A glutamate, the last of three acidic residues in a row, marks one edge of the site we are looking at today. Beside it run strands that mix hydrophobic and charged side chains. The target is a SirA-like protein from Bacillota, and the binder is a nanobody of 121 residues.

Here is the target: MVKKIDARGFSCPQPVLMSKKGLEESPNGIEVLVDNHAACQNIKRFMENAGYEVYIKEIDDEFIIGCGK

And here is the starting nanobody: EVQLVESGGGLVQPGGSLRLSCAASGFTGIILREYWVRQAPGKGLEWVSEIRGPRNRTKYPDSVKGRFTISRDNAKNTLYLQMNSLRPEDTAVYYCAKLERLSFDYLVDYRGQGTLVTVSS

Here is the predicted structure of the unmutated complex.
Amino acid sequence: MVKKIDARGFSCPQPVLMSKKGLEESPNGIEVLVDNHAACQNIKRFMENAGYEVYIKEIDDEFIIGCGK
Amino acid sequence: EVQLVESGGGLVQPGGSLRLSCAASGFTGIILREYWVRQAPGKGLEWVSEIRGPRNRTKYPDSVKGRFTISRDNAKNTLYLQMNSLRPEDTAVYYCAKLERLSFDYLVDYRGQGTLVTVSS
């Protein structure tokens, strides 16, 4: 079970900062929910740079970005 | 077990107000959508309000915009619908609903039993 973070409605850089804190608390992986493409791409980049495999699901106008090792 | 229980419906005169409540329990996943729908006699379901995310982003159709307000109290796990300036056409059974994500590809849409609102002279 991975930590799940709801970051919808937050402006940059908050969704990435929330993701970073989440990974510190759950190094095995996290899932983050955002409501815009830019936040999704920024979190994806952060996760890839941190060495994780990333998966993304789009649900209507929202995105779930998850990672694991 | 997931439960959604609506309350607060009743008989009210045109121009009046009612506040509906929806008590929720049993949810374990991320809640993607929280919303109210209504069903007037002999009609299909009509969406009337939605609230999303930790920043409480709301949406309303033109038919109720400015008259209805969705809100929630996370400490009480309760969703509300404030209905002002009620009209006879607002008469319906009102349901609260939530879309829950249980796993990556598993979404479940839950709806309560409903509460009847009658707007009549």

Every structure here is predicted, and every effect comes from a computed score for the interface, not from a measurement. Numbering is sequential along each chain, with no antibody scheme.

Our glutamate is the target's E62, next to D60 and D61. At the start, arginines from the binder's CDR1 and CDR2 loops pair with this acidic patch, while CDR3 lies against the strands. We compare each variant with the incumbent, the best design so far, and carry a swap forward only if it ranks better.

## Variant 1: R52K

We begin in CDR2 with R52K, which is predicted to bind worse. The arginine forms salt bridges with the target's D61 and E62, and with lysine the nanobody cannot be placed reliably. Since the charge is unchanged, the likely loss is arginine's broad guanidinium group, which can engage neighboring carboxylates together.

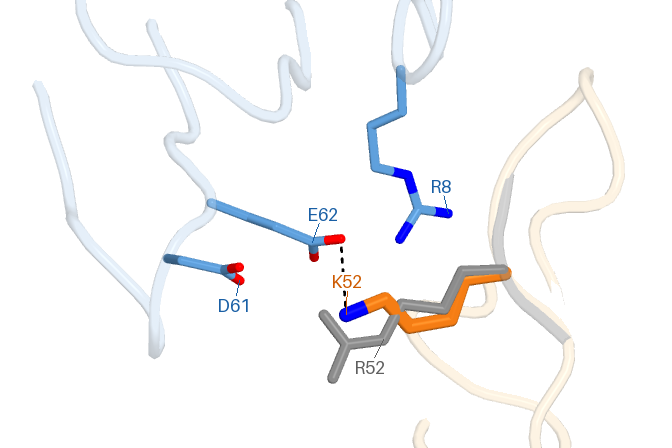
R52K near target residues R8, D61 and E62, with the old side chain in gray, the new one in orange and the target's residues in blue. These views use one predicted model apiece and draw its polar contacts as dashes; the text counts only contacts that most of the models share.

## Variant 2: F104L

In CDR3, F104L is predicted to be harmless, though no improvement. Phenylalanine rests against the target's Y55, I56 and K57. Leucine keeps Y55 and K57, while the binder's L107 loses touch with target I59. A smaller hydrophobic side chain seems adequate in this design.

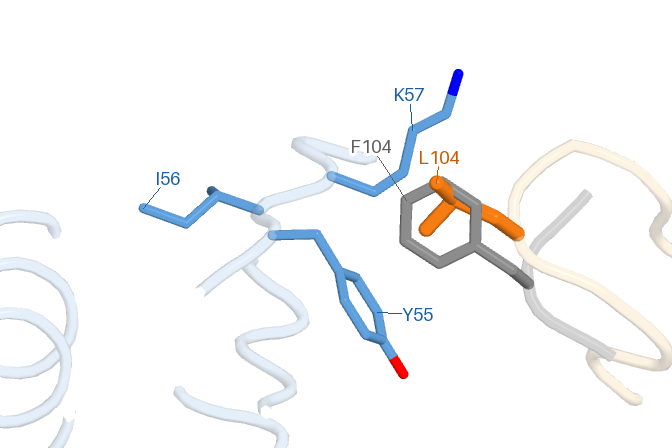
F104L beside the target's Y55, I56 and K57.

## Variant 3: R33K

R33K, in CDR1, ranks about level with the incumbent. Arginine pairs with the target's D60 and E62, whereas lysine only grazes D60. Meanwhile the binder's L32 gains contact with target I59, and its R52 picks up D60 while approaching the like charge of target R8. These gains and losses may cancel.

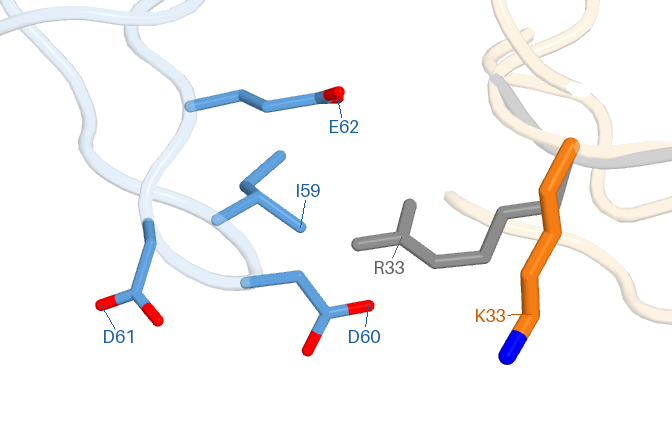
R33K with the target's I59, D60, D61 and E62.

## Variant 4: R55G

Back in CDR2, R55G is computed to be unfavorable. The arginine lies against the target's G9 and F10, and the glycine variant has no dependable pose. Removing the side chain might cost useful contact, or glycine might make the loop too flexible.

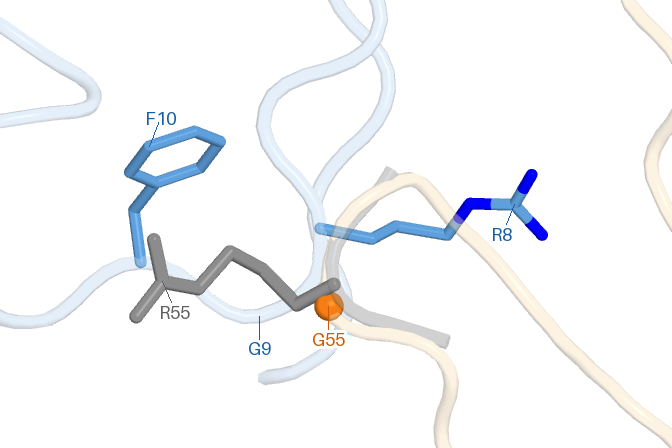
R55G near the target's R8, G9 and F10.

## Variant 5: R52Y

The CDR2 swap R52Y is inferior by the score. Tyrosine cannot replace the salt bridges to the target's D61 and E62, and the modelled placement becomes uncertain. Taken with the lysine result, this suggests that the position needs arginine's combination of charge and shape.

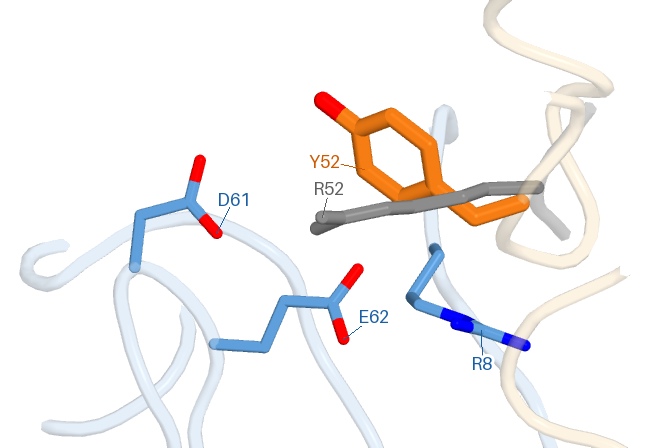
R52Y laid onto the earlier design's pose, with the target's R8, D61 and E62.

## Variant 6: R101N

With R101N in CDR3, predicted binding is about unchanged. Arginine forms a salt bridge with the target's E31 and leans on I64, while the shorter asparagine just brushes K4 and I64. That bridge apparently adds little, perhaps because pairing charges means stripping water from both.

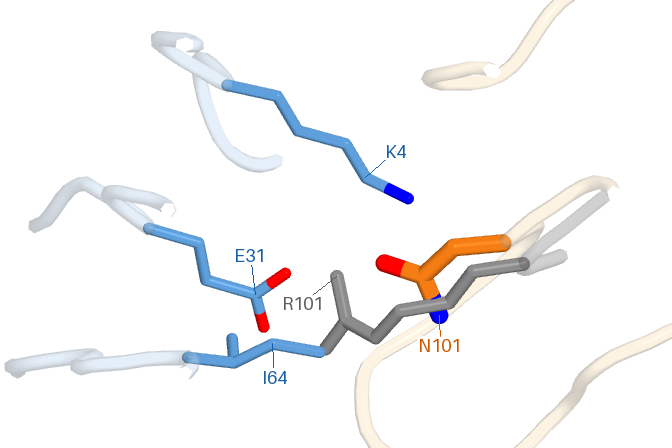
R101N facing the target's K4, E31 and I64.

## Variant 7: R101K

At the same position, R101K is computed to be neutral. Lysine preserves both the bridge to target E31 and the contact with I64, so similar chemistry gives a similar result. The starting design is still our incumbent.

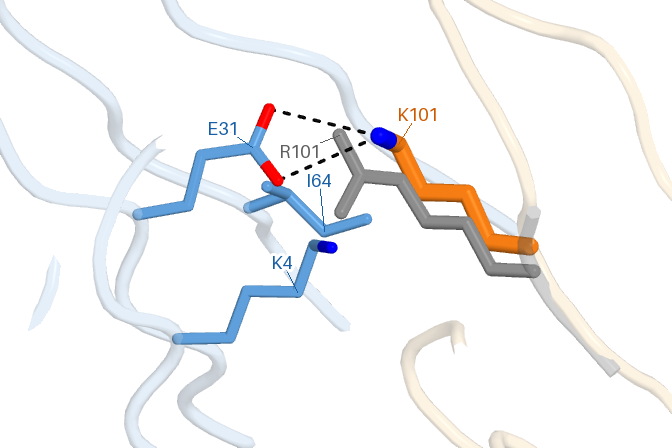
R101K alongside the target's K4, E31 and I64.

## Variant 8: R33H

R33H, in CDR1, ranks worse. Where arginine reaches the target's D60 and E62, histidine leaves us without a trustworthy pose. It is shorter and mostly uncharged at neutral pH. Because lysine is tolerated, we can infer that a long, positive side chain suits this spot.

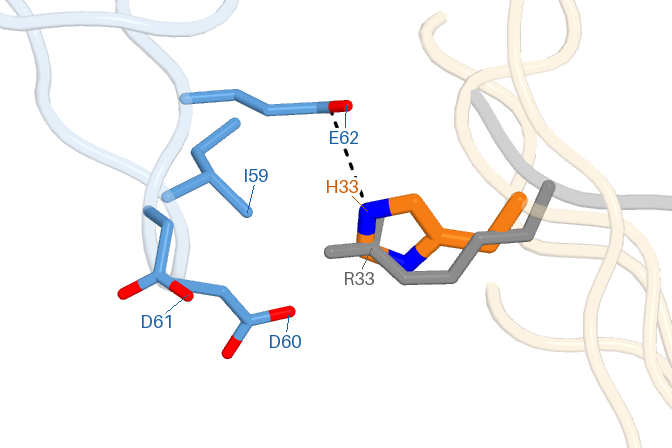
R33H by the target's I59, D60, D61 and E62.

## Variant 9: F104T

In CDR3, F104T is about equal to the incumbent by the score. Threonine gives up the ring's packing against target Y55, I56 and K57, retaining only a faint touch on K57. The contacts do not explain why that loss costs so little.

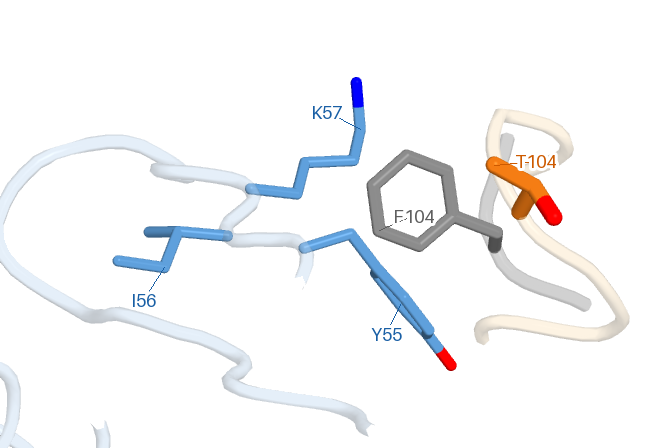
F104T next to the target's Y55, I56 and K57.

## Variant 10: R101W

Also in CDR3, R101W is predicted to bind far better. Arginine offers a salt bridge to target E31 and contact with I64. Tryptophan spreads across the target's K4, E31, V32, L33 and I64, and hydrogen-bonds to E31. Its large indole probably suits these strands because it covers nonpolar surface while still offering a hydrogen-bond donor.

The neighbors adjust too. Binder I30 gains contact with target D6, and binder F104 gains a backbone hydrogen bond to E31. In CDR2, P54 loses the target's D6 and F10, and R55 also loses F10. This variant becomes the incumbent.

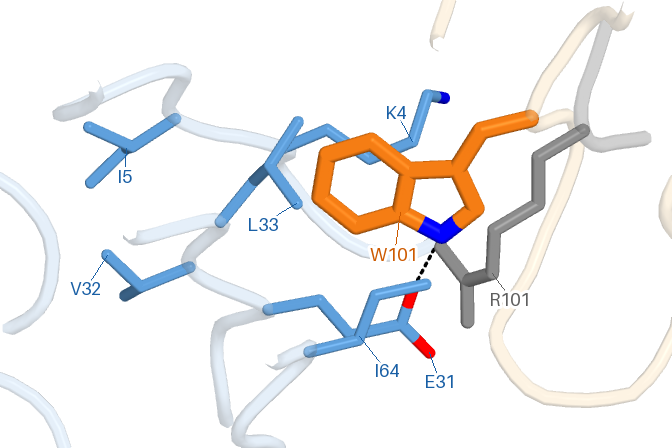
R101W over the target's K4, I5, E31, V32, L33 and I64.

## Variant 11: L102I

One residue along, L102I is superior by the score. Leucine makes a backbone hydrogen bond to target K4, while isoleucine hardly meets K4 in this model, so the contacts do not account for the gain. Possibly the beta-branched side chain steadies CDR3. The incumbent now carries R101W/L102I.

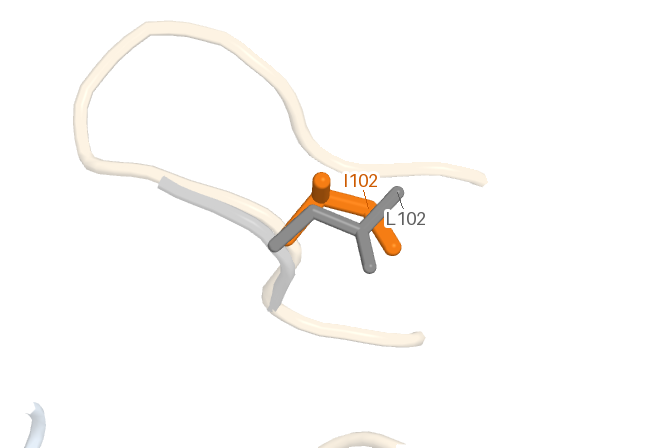
L102I, with no target residue close enough to be drawn.

## Variant 12: N56D

N56D, in CDR2, leaves the ranking essentially where it is. Neither asparagine nor aspartate holds a lasting contact with the target, which is probably why the added negative charge makes so little difference.

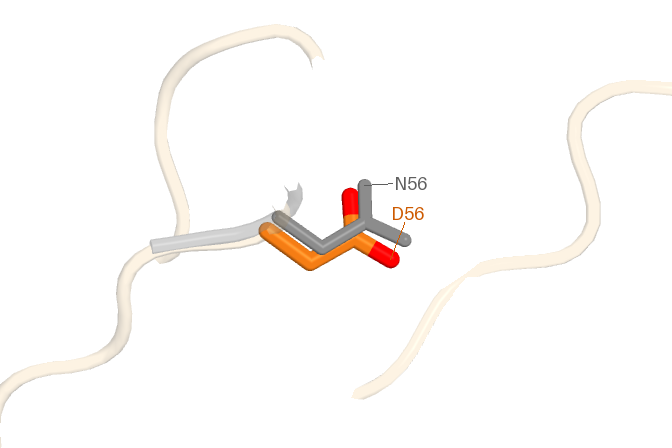
N56D, with no target residue near enough to show.

## Variant 13: W101R

The reversal W101R in CDR3 is computed to be strongly unfavorable. Arginine recovers its bridge to target E31 and still meets I64, but gives up K4, V32 and L33. CDR2 regains contacts with target D6 and F10 while losing a hydrogen bond to G9 and a bridge to D61, and binder I30 leaves D6. Even with I102 present, the design appears to depend on tryptophan.

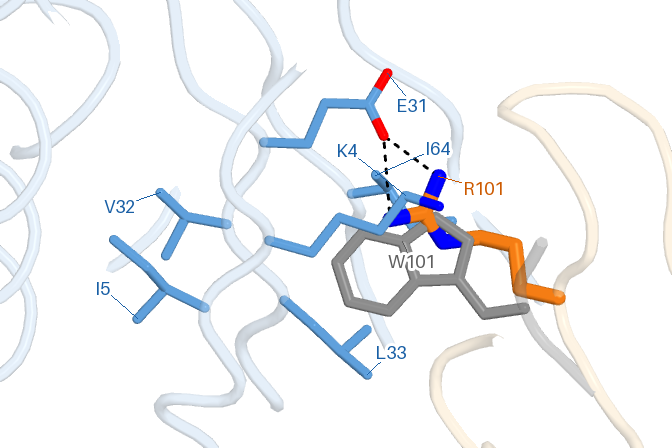
W101R against the target's K4, I5, E31, V32, L33 and I64.

## Variant 14: R55N

In CDR2, R55N is predicted to be harmless, without a gain. Arginine now touches target G9 and hydrogen-bonds to its backbone, whereas asparagine merely skims target D35. Those arginine contacts look dispensable here. Glycine's earlier penalty may therefore reflect flexibility, although the two swaps are made in different backgrounds.

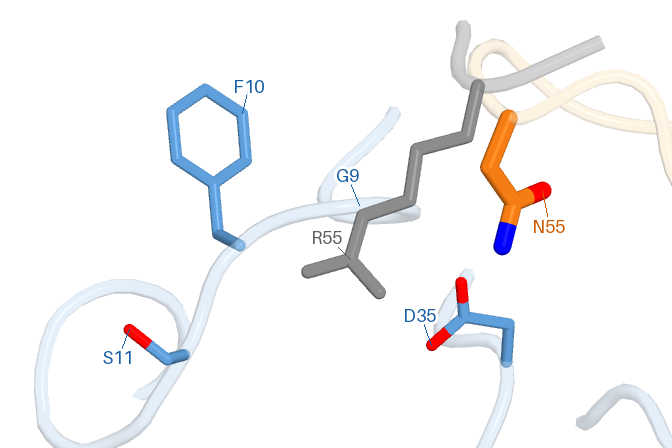
R55N among the target's G9, F10, S11 and D35.

## Variant 15: D105Q

The CDR3 swap D105Q ranks about the same. In the starting design, aspartate forms a salt bridge with target K57, but in the incumbent it scarcely reaches that lysine, and glutamine does likewise. There seems to be little left for the charge to do.

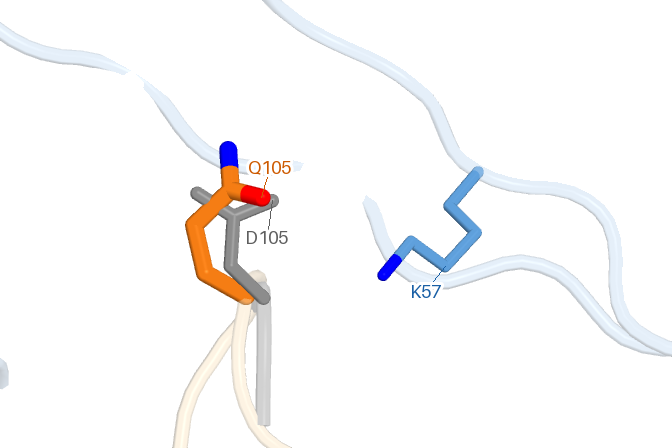
D105Q near the target's K57.

## Variant 16: R33K

We return to R33K in CDR1, and this time it is predicted to be helpful. The incumbent's arginine bridges only to target D60, and lysine keeps that bridge. Nearby, binder R52 settles against D60 and releases target D61, which pairs with the binder's K59 instead.

The benefit may come from this rearranged charge network. Earlier, the same swap gave up bridges at position 33 and was neutral, so its effect depends on the surrounding design. Our incumbent becomes R33K/R101W/L102I.

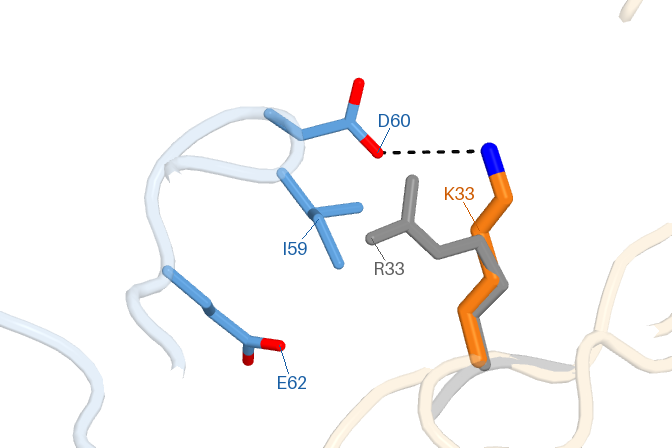
R33K beside the target's I59, D60 and E62.

## Variant 17: F104R

F104R, in CDR3, is far inferior by the score. By now phenylalanine contacts the target's Y55, I56, K57 and I64, with backbone hydrogen bonds to E31 and K57. Arginine touches E31 and Y55 and hydrogen-bonds to Y55, but loses the rest.

Leucine and threonine are tolerated in the starting design, so losing the ring may not be the whole story. A positive charge near target K57 could be the trouble, or the position may have become more demanding with W101 nearby.

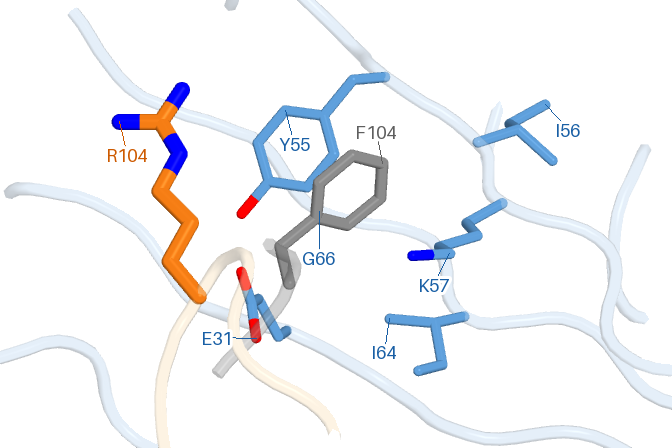
F104R with the target's E31, Y55, I56, K57, I64 and G66.

## Variant 18: D105E

Next door, D105E is computed to make no real difference. Glutamate has a longer reach than aspartate, yet both remain at the fringe of target K57. As with glutamine, the result suggests a peripheral position.

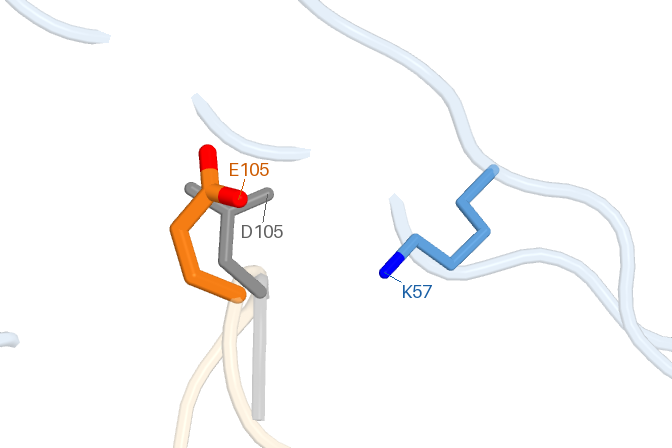
D105E by the target's K57.

## Variant 19: W101R

Made with K33 in place, the CDR3 swap W101R is predicted to bind far worse. Tryptophan covers the target's K4, I5, E31, V32, L33 and I64 and hydrogen-bonds to E31. With arginine, no convincing placement emerges. The rearranged salt bridges apparently cannot make up for the missing indole.

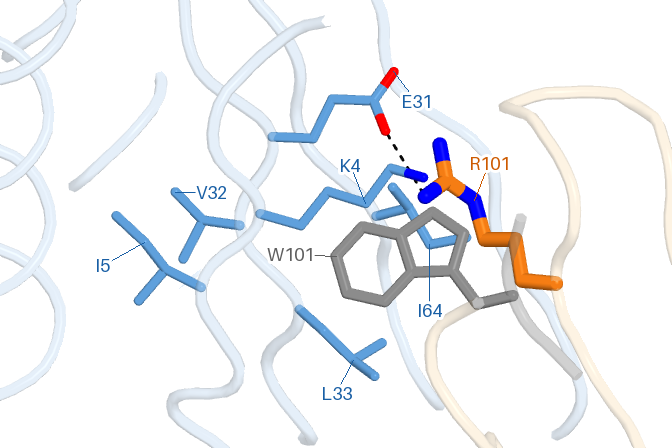
W101R at the target's K4, I5, E31, V32, L33 and I64.

## The resulting design

The overall best is R33K/R101W/L102I, which ranks far better than the start and has a confidently predicted interface.

Its sequence is: EVQLVESGGGLVQPGGSLRLSCAASGFTGIILKEYWVRQAPGKGLEWVSEIRGPRNRTKYPDSVKGRFTISRDNAKNTLYLQMNSLRPEDTAVYYCAKLEWISFDYLVDYRGQGTLVTVSS

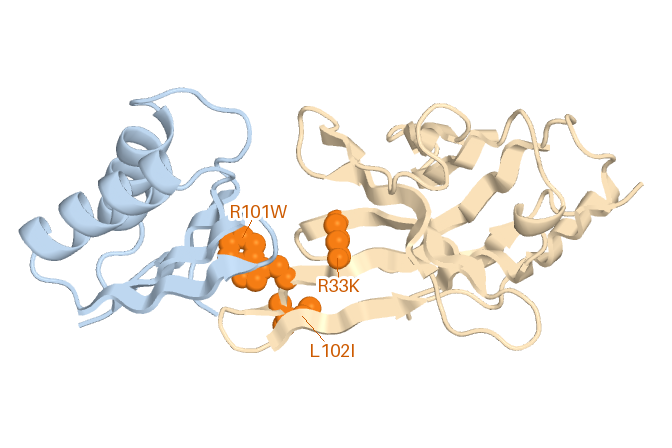
The whole final complex, with the target in pale blue, the binder in pale orange and the side chains changed by R33K/R101W/L102I as orange spheres.

So what does this target want from a binder? Above all, the predictions favor tryptophan at binder position 101, covering the strands around target L33 and I64 and hydrogen-bonding to E31. Beside it, they prefer isoleucine to leucine at 102, for reasons the contacts leave open, and an uncharged side chain such as phenylalanine at 104.

At the target's acidic loop, they favor particular positive side chains: arginine at binder position 52 and, once W101 and I102 are present, lysine at 33. The binder's I31 and L32 make backbone hydrogen bonds to target R8 in both the starting and final models, although no swap tests them. Binder positions 56 and 105 tolerate the polar swaps tried, and 55 accepts asparagine.

The predictions argue against lysine or tyrosine at binder position 52, histidine at 33 and glycine at 55, and most strongly against arginine at 104 or in place of the tryptophan at 101.